The binder covered a patch of bacterial GDP-mannose pyrophosphatase built mostly from beta strands and their connecting loops. This surface offered an exposed strand edge and a spread of hydrophobic side chains, with charged residues around the rim. The starting design, a 71-residue minibinder, laid its first helix across the patch and paired its C-terminal strand with that edge.

Target sequence: MEKKIRTIAALNSHNVSVNLDEVILRNGKRGERIKIIHPEAAAVIPFLSEDEILMVRQYRYALERQTLEIPAGKVDPGETAEECAARELMEETGYKAEKLDLVCTYAPAIGYSSELIHVYSAKILQQAGQGFDQREISSVEKMRLSEVWEMVKKGEIVDGKTLLSLSMLKIVGEP

Starting binder: SDPEEQLLLAIFLLIVEALELRAGGNPDDDAEIERNIQRAIEILRRNGNYQAAADLRESFDRDEVIILEVN

In silico complex, binder last:
């Protein structure tokens, strides 16, 4: 167990904080920890059928390329993770789902961030909106899972939430 | 990756580097320490965070805990 002695520096915004803390390490010595206090997030695997899903393409500046990802976003104040998953699915793809099931929850940057991502499967999709947020999303792709797995084998999918979520389907089965 | 988070991280990294360099105690680093702090102040001021910029200057100069409210 590491115990906070004090915060040395912090920058606080309305829902994100970045801290440099002094702590007592488990060996009893003093150390420093960077901690990003971050809202939780939801991600969704949107099933068009048992073997076809929606994915989104977006440009990731840090990698200087387009990526293929499952829809996801930050949980808003007063919103549950399930509500967030449904909202982000609608905003990013224009689809809504009748059924959302929790697949897993994980920490994407466990060494320094409080973020948890709640992953849902979404089924019984209907196109409910006229578009998606083109400022962030380049396109919405209908992908067969077999094609997605071939891309994974070739190293063409690099997004951690996407790789983990698809892998969890194999471990726990498709709900 | 939202713009607000990116802004906080940019300012934070400048401050942390300045704190680490100062803790190292090497006078050859004094100019780099000041450049980091002044750049953090400039970013805060360009984004309308004038009180946070003043707080950073004062708390850093006094070797005090740095707590900044951004926005």
């Amino acid at each position: 167990m590491e115990k906070k002695i004090r915060t040395i520096a912090a920058l606080n915004s309305h829902n994100v904080s970045v801290n440099l803390d002094e702590v007592i390490l488990r060996n009893g010595k003093r150390g420093e920890r960077i901690k990003i206090i971050h809202p939780e997030a939801a991600a969704v695997i949107p099933f068009l059928s048992e073997d076809e899903i929606l994915m989104v393409r977006q440009y990731r500046y840090a990698l200087e390329r387009q990526t293929l990802e499952i829809p996801a976003g930050k949980v808003d104040p007063g919103e549950t993770a399930e509500e967030c998953a449904a909202r982000e699915l609608m905003e990013e793809t224009g689809y809504k789902a009748e059924k959302l099931d929790l697949v897993c929850t994980y920490a994407p940057a466990i060494g320094y961030s409080s973020e948890l991502i709640h992953v849902y499967s979404a089924k019984i999709l209907q196109q409910a909106g006229q578009g998606f947020d083109q400022r962030e999303i380049s396109s919405v792709e209908k992908m067969r899972l077999s094609e997605v797995w071939e891309m994974v084998k070739k190293g063409e999918i690099v997004d951690g939430k996407t790789l983990l979520s698809l892998s969890m389907l194999k471990i726990v089965g498709e709900p | 990756s939202d713009p607000e988070e990116q802004l906080l991280l940019a300012i934070f990294l400048l401050i942390v580097e300045a704190l680490e360099l100062r803790a190292g105690g090497n006078p050859d680093d004094d100019a780099e320490i000041e450049r980091n702090i002044q750049r953090a102040i400039e970013i805060l001021r360009r984004n309308g965070n004038y009180q946070a910029a003043a707080d950073l200057r004062e708390s850093f100069d006094r070797d005090e805990v740095i707590i900044l409210e951004v926005n």

All structures and binding outcomes here were computed, with nothing measured in a lab. A script chose the replacements, and each trial was built on and compared with the best design so far, called the current lead.

## Trial 1: Val65 to Pro

The binder's Val65, in the loop before its strand, only grazed target Thr7 and Ile8. Replacing it with Pro was predicted to enhance binding, and this became the current lead. Pro65 made the same faint contacts, but binder Ile67 now rested against target Thr7. Proline restricts the backbone, so it may have helped set up the strand for pairing.

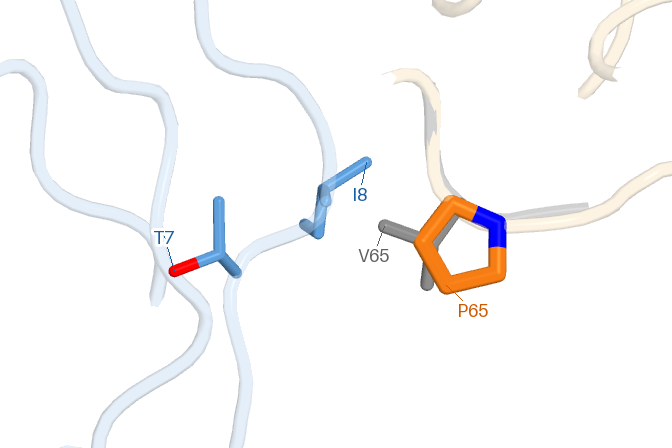
Val65 to Pro, with the old side chain in gray, the new one in orange, and target Thr7 and Ile8 in blue. Throughout, dashed lines are the polar contacts of just the one model drawn; the text goes by what most predictions agree on, which may be fewer bonds.

## Trial 2: Leu8 to Ile

Leu8, in the binder's first helix, lay against target Leu11, Val16 and Val18. With Ile there, predicted affinity was about the same, and the current lead stayed. Ile8 kept target Leu11 and Val18 and traded Val16 for Ser13, while binder Glu4 gained hydrogen bonds to target Ser13 and Asn15. A hydrophobic side chain of equal size apparently served about as well.

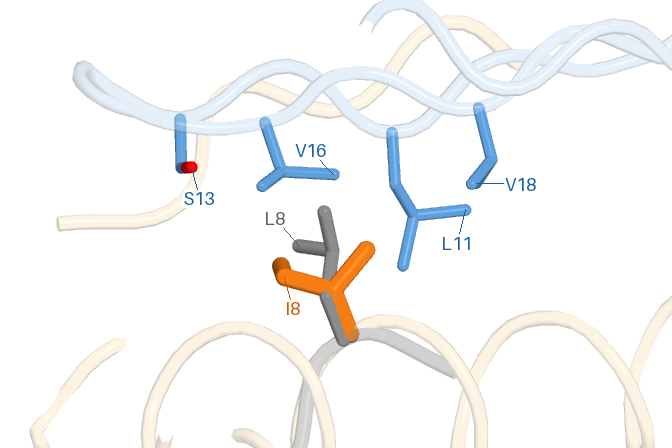
Leu8 to Ile, with target Leu11, Ser13, Val16 and Val18.

## Trial 3: Ile11 to Pro and Ala23 to Lys

In the binder's first helix, Ile11 touched target Leu11, while Ala23 had no consistent partner. Together, the replacements gave what was predicted to be a better binder, and both were carried forward.

Pro11 still touched target Leu11, and Lys23 formed a salt bridge with target Glu32. Binder Leu8 picked up target Ser13, and binder Glu5 gained target Ile36 but lost its salt bridge to target Lys74. The lysine plausibly offset repulsion between binder Glu20 and target Glu32, although neither replacement was tested alone.

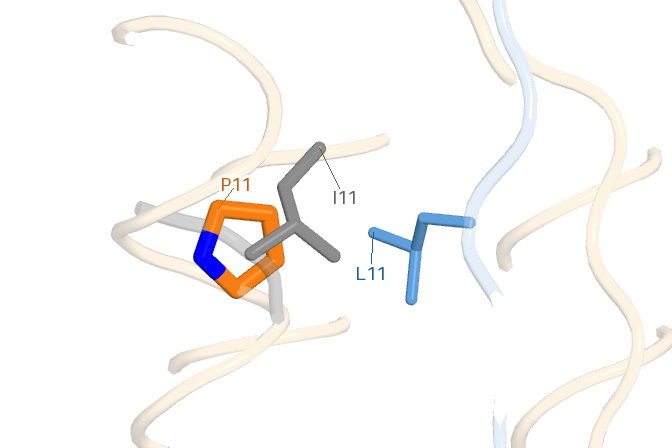
Ile11 to Pro, beside target Leu11.

## Trial 4: Phe12 to Ala and Leu68 to Phe

From the binder's first helix, Phe12 nestled among target Leu11, Val18, Asn19, Leu20 and Ile34. On the binder's strand, Leu68 touched target Leu11 and shared backbone hydrogen bonds with target Ala10 and Asn12. The pair of replacements left the modelled hold far looser and was discarded. No reliable bound arrangement emerged. Losing the ring at position 12 probably left a gap, though added bulk at 68 may also have hurt.

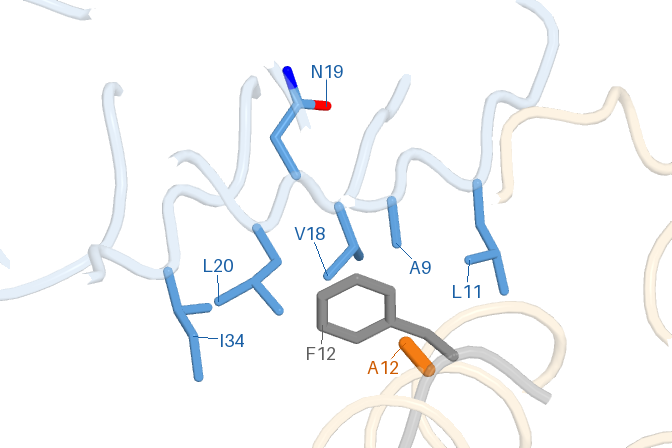
Phe12 to Ala, with target Leu11, Val18, Leu20 and Ile34 among the residues drawn.

## Trial 5: Ala54 to Arg

Ala54 sat in the binder's third helix, without lasting contact with the target. The prediction was that Arg did essentially nothing to binding, so it was not kept. Arg54 found no steady partner either, and was presumably too far from the interface for its charge to matter.

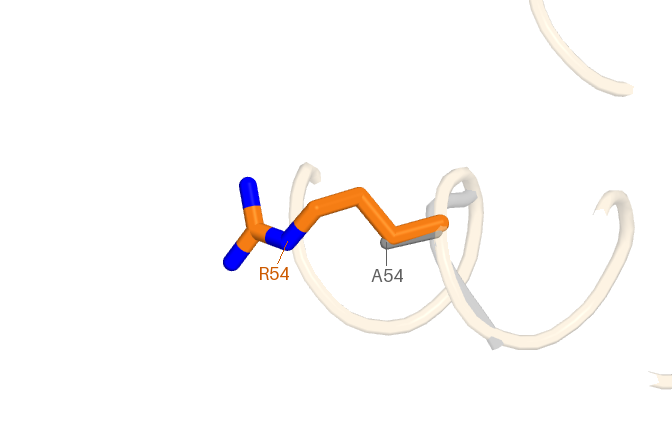
Ala54 to Arg, with no target residue near enough to draw.

## Trial 6: Phe12 to Tyr

This replacement added a hydroxyl to binder Phe12, the ring surrounded by target Leu11, Val18, Asn19, Leu20 and Ile34. Predicted affinity diminished relative to the current lead, and Phe stayed. Tyr12 made a hydrogen bond to the backbone of target Asn19 but no longer reached Ile34. Accommodating the polar tip may have cost more in hydrophobic packing than the new bond repaid.

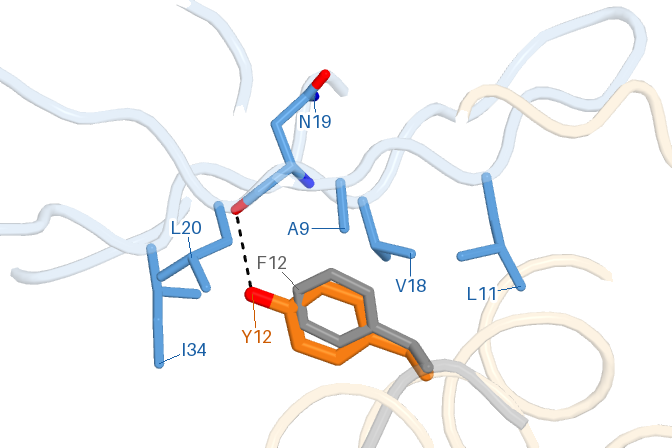
Phe12 to Tyr, near target Leu11, Val18, Asn19, Leu20 and Ile34.

## Trial 7: Phe12 to Met and Leu68 to Val

Binder Phe12 spanned the hydrophobic patch, and binder Leu68 joined it on target Leu11. With Met and Val in their places, the design was a poorer binder by prediction and was dropped.

Met12 gained target Ala9 and Ala10 but lost Leu20 and Ile34, while Val68 preserved the strand pairing and its contact with target Leu11. Among other shifts, binder Ile15 gained target Leu11 and binder Val70 lost it. A flexible chain may have covered the patch less well than a flat ring, but the smaller Val68 could share the blame.

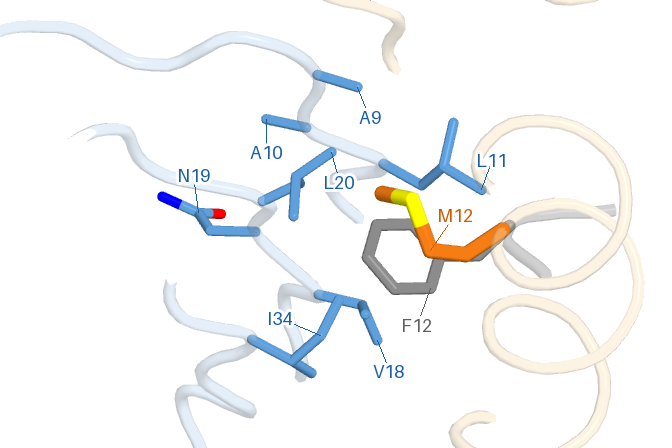
Phe12 to Met, with target Ala9, Ala10, Leu11, Val18, Asn19, Leu20 and Ile34.

## Trial 8: Asp2 to Asn and Glu5 to Arg

Asp2, in the binder's opening loop, made a hydrogen bond to target His38 and a salt bridge with target Lys74. Glu5, in the helix that followed, leaned on target Val16 and Ile36. The replacements loosened the predicted hold, and neither was kept. Asn2 had no stable contact, and Arg5 retained only target Val16. Removing negative charge and adding positive charge likely suited the area around target Lys74 poorly.

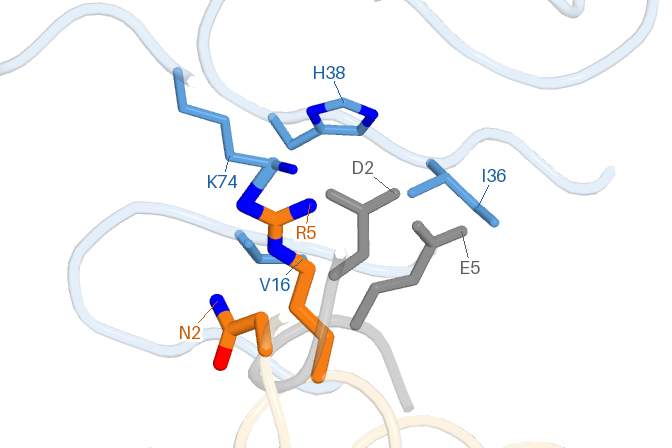
Asp2 to Asn and Glu5 to Arg, with target Val16, Ile36, His38 and Lys74.

## Trial 9: Val16 to Thr and Gly24 to Ala

Farther along the binder's first helix, Val16 touched target Leu20, and Gly24 had no regular contact. The prediction showed little effect on binding, so the current lead stood. Thr16 still met target Leu20, probably because threonine closely resembles valine in shape, and Ala24 remained unengaged.

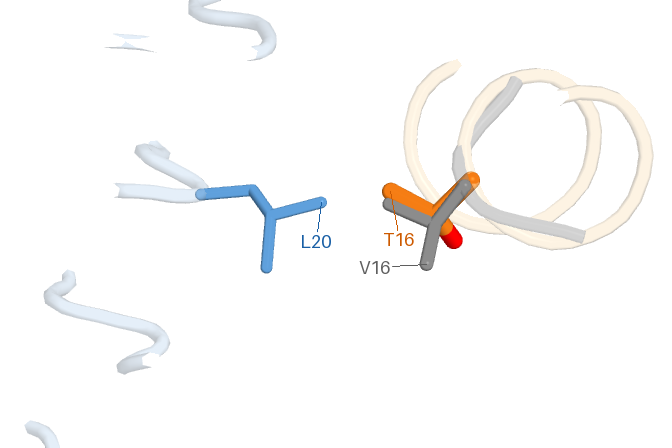
Binder Val16 to Thr, beside target Leu20.

## Trial 10: Phe12 to Glu

Here an acid replaced binder Phe12, whose neighbors included target Leu11, Val18, Leu20 and Ile34. Computed affinity fell sharply, and the replacement was rejected. The binder could not be placed on the target with any certainty. Burying a charge among hydrocarbons is costly, which together with the lost ring was the likely cause.

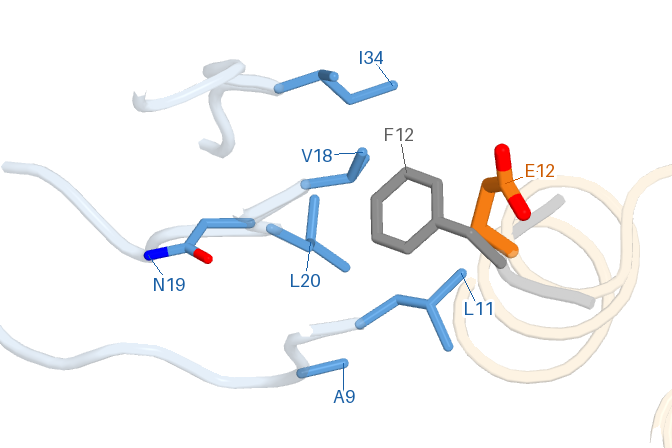
Phe12 to Glu, with target Ala9, Leu11, Val18, Asn19, Leu20 and Ile34.

## Trial 11: Ile15 to Phe

Ile15, in the binder's first helix, just brushed target Ala9 and Leu11. Phe at this position was expected to make a far poorer binder and was not adopted. Phe15 settled against target Ala9, while binder Phe12 lost target Ile34. The larger side chain may have crowded the interface and unseated the ring one helical turn away.

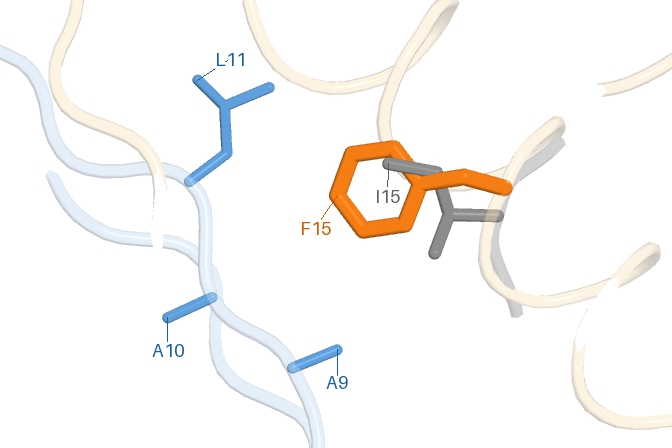
Ile15 to Phe, with target Ala9, Ala10 and Leu11.

## Trial 12: Leu8 to Pro

In the current lead, binder Leu8 contacted target Leu11, Ser13, Val16, Ser17 and Val18. Pro left the modelled hold looser, so Leu remained. Pro8 reached only target Leu11, and the binder shifted, gaining some contacts but losing others, including the salt bridge from its Asp2 to target Lys74. Unlike Ile, proline was probably too short to fill this space, and it may also have distorted the helix.

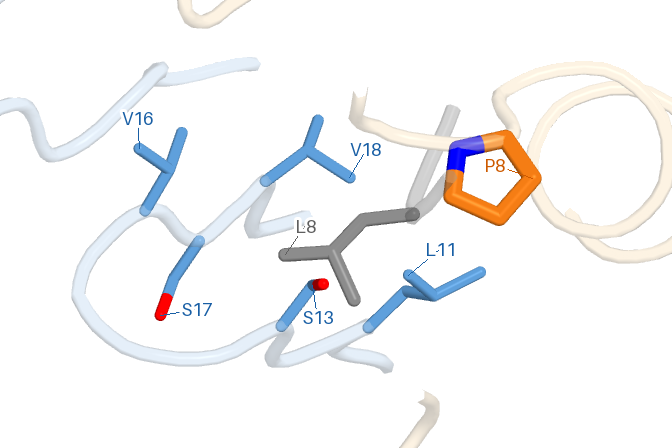
Leu8 to Pro, with target Leu11, Ser13, Val16, Ser17 and Val18.

## Trial 13: Ile66 to Asn and Leu68 to Ile

On the binder's strand, Ile66 paired with the backbone of target Ile8 and Ala10 and touched Ala9. Binder Leu68 paired with target Ala10 and Asn12 and touched Leu11. The replacements were predicted to reduce binding greatly and were set aside. Both new residues kept the old contacts, which therefore did not explain the drop. Asparagine's polarity and weak preference for strands might have mattered, but its effect was not isolated.

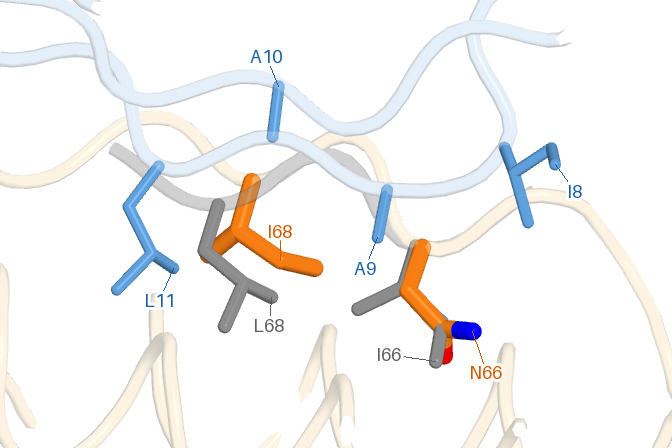
Ile66 to Asn and Leu68 to Ile, alongside target Ile8, Ala9, Ala10 and Leu11.

## Trial 14: Glu5 to Trp and Phe12 to His

Binder Glu5 lay against target Val16 and Ile36, and binder Phe12 covered the patch around target Val18 and Leu20. With both replaced, predicted affinity sank far below that of the current lead, which was retained. There was no dependable model of the complex to inspect. Histidine's smaller, more polar ring may have fitted the patch badly, and the bulky Trp5 could have contributed.

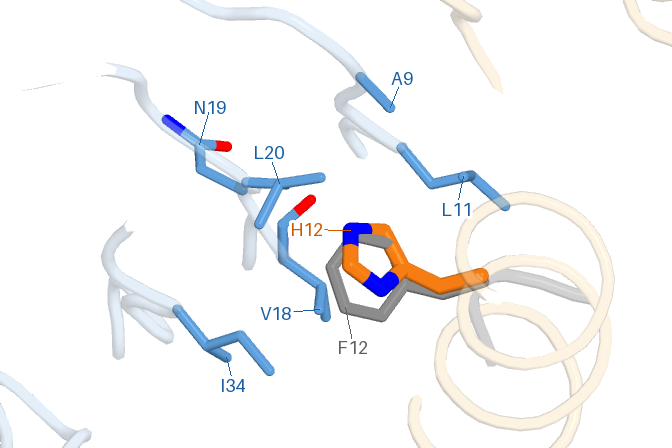
Phe12 to His, near target Leu11, Val18, Asn19, Leu20 and Ile34.

## Trial 15: Pro3 to Glu and Leu9 to Met

Pro3, early in the binder's first helix, had no persistent target contact, and binder Leu9 only skimmed target Val18 and Ile36. The replacements tightened the predicted hold, and both were kept.

Neither new side chain added contacts of its own. Instead, binder Ser1 gained a backbone hydrogen bond to target Lys74, binder Glu4 hydrogen-bonded to target Asn15, and binder Glu5 shifted its packing from target Ile36 to His38. Binder Asp2 lost its salt bridge. The start of the helix may have settled more favorably, through either replacement or both.

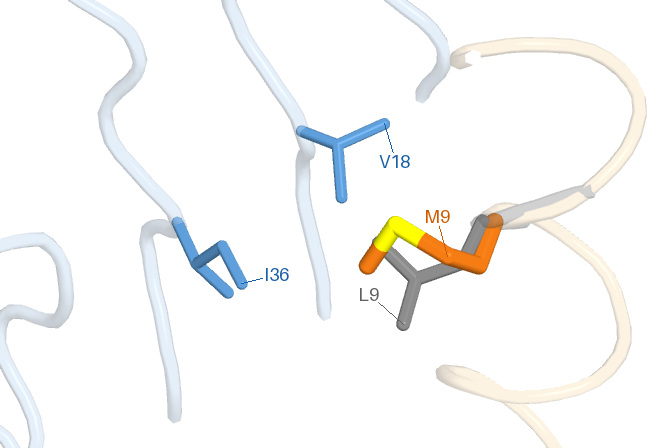
Leu9 to Met, with target Val18 and Ile36.

## What the predictions favored

The best design came from trial 15 and combined Pro3 to Glu, Leu9 to Met, Ile11 to Pro, Ala23 to Lys and Val65 to Pro. It was predicted to bind far better than the start, with a confidently modelled interface.

Final binder: SDEEEQLLMAPFLLIVEALELRKGGNPDDDAEIERNIQRAIEILRRNGNYQAAADLRESFDRDEPIILEVN

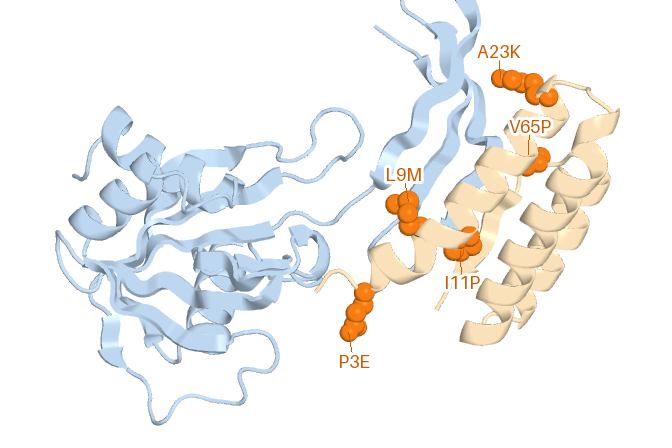
The final complex, with the target in pale blue, the binder in pale orange, and side chains that differ from the start as orange spheres.

The predictions favored a hydrophobic helix face over target Leu11, Val18, Leu20 and Ile34. On the binder, that meant Phe at 12, Leu or Ile at 8, Ile rather than Phe at 15, and Val or Thr at 16. Alongside it, they favored a strand paired to the target's edge through binder Ile66, Leu68 and Val70, with Pro65 leading in.

At the rim, the preferred designs matched charges, with acidic binder residues near target His38 and Lys74 and a lysine facing target Glu32, though that evidence came from paired replacements. The changes to avoid, by these predictions, were polarity or loss of the ring at binder position 12, aromatic bulk at 15, proline at 8, Asn66 combined with Ile68, and Asn2 combined with Arg5.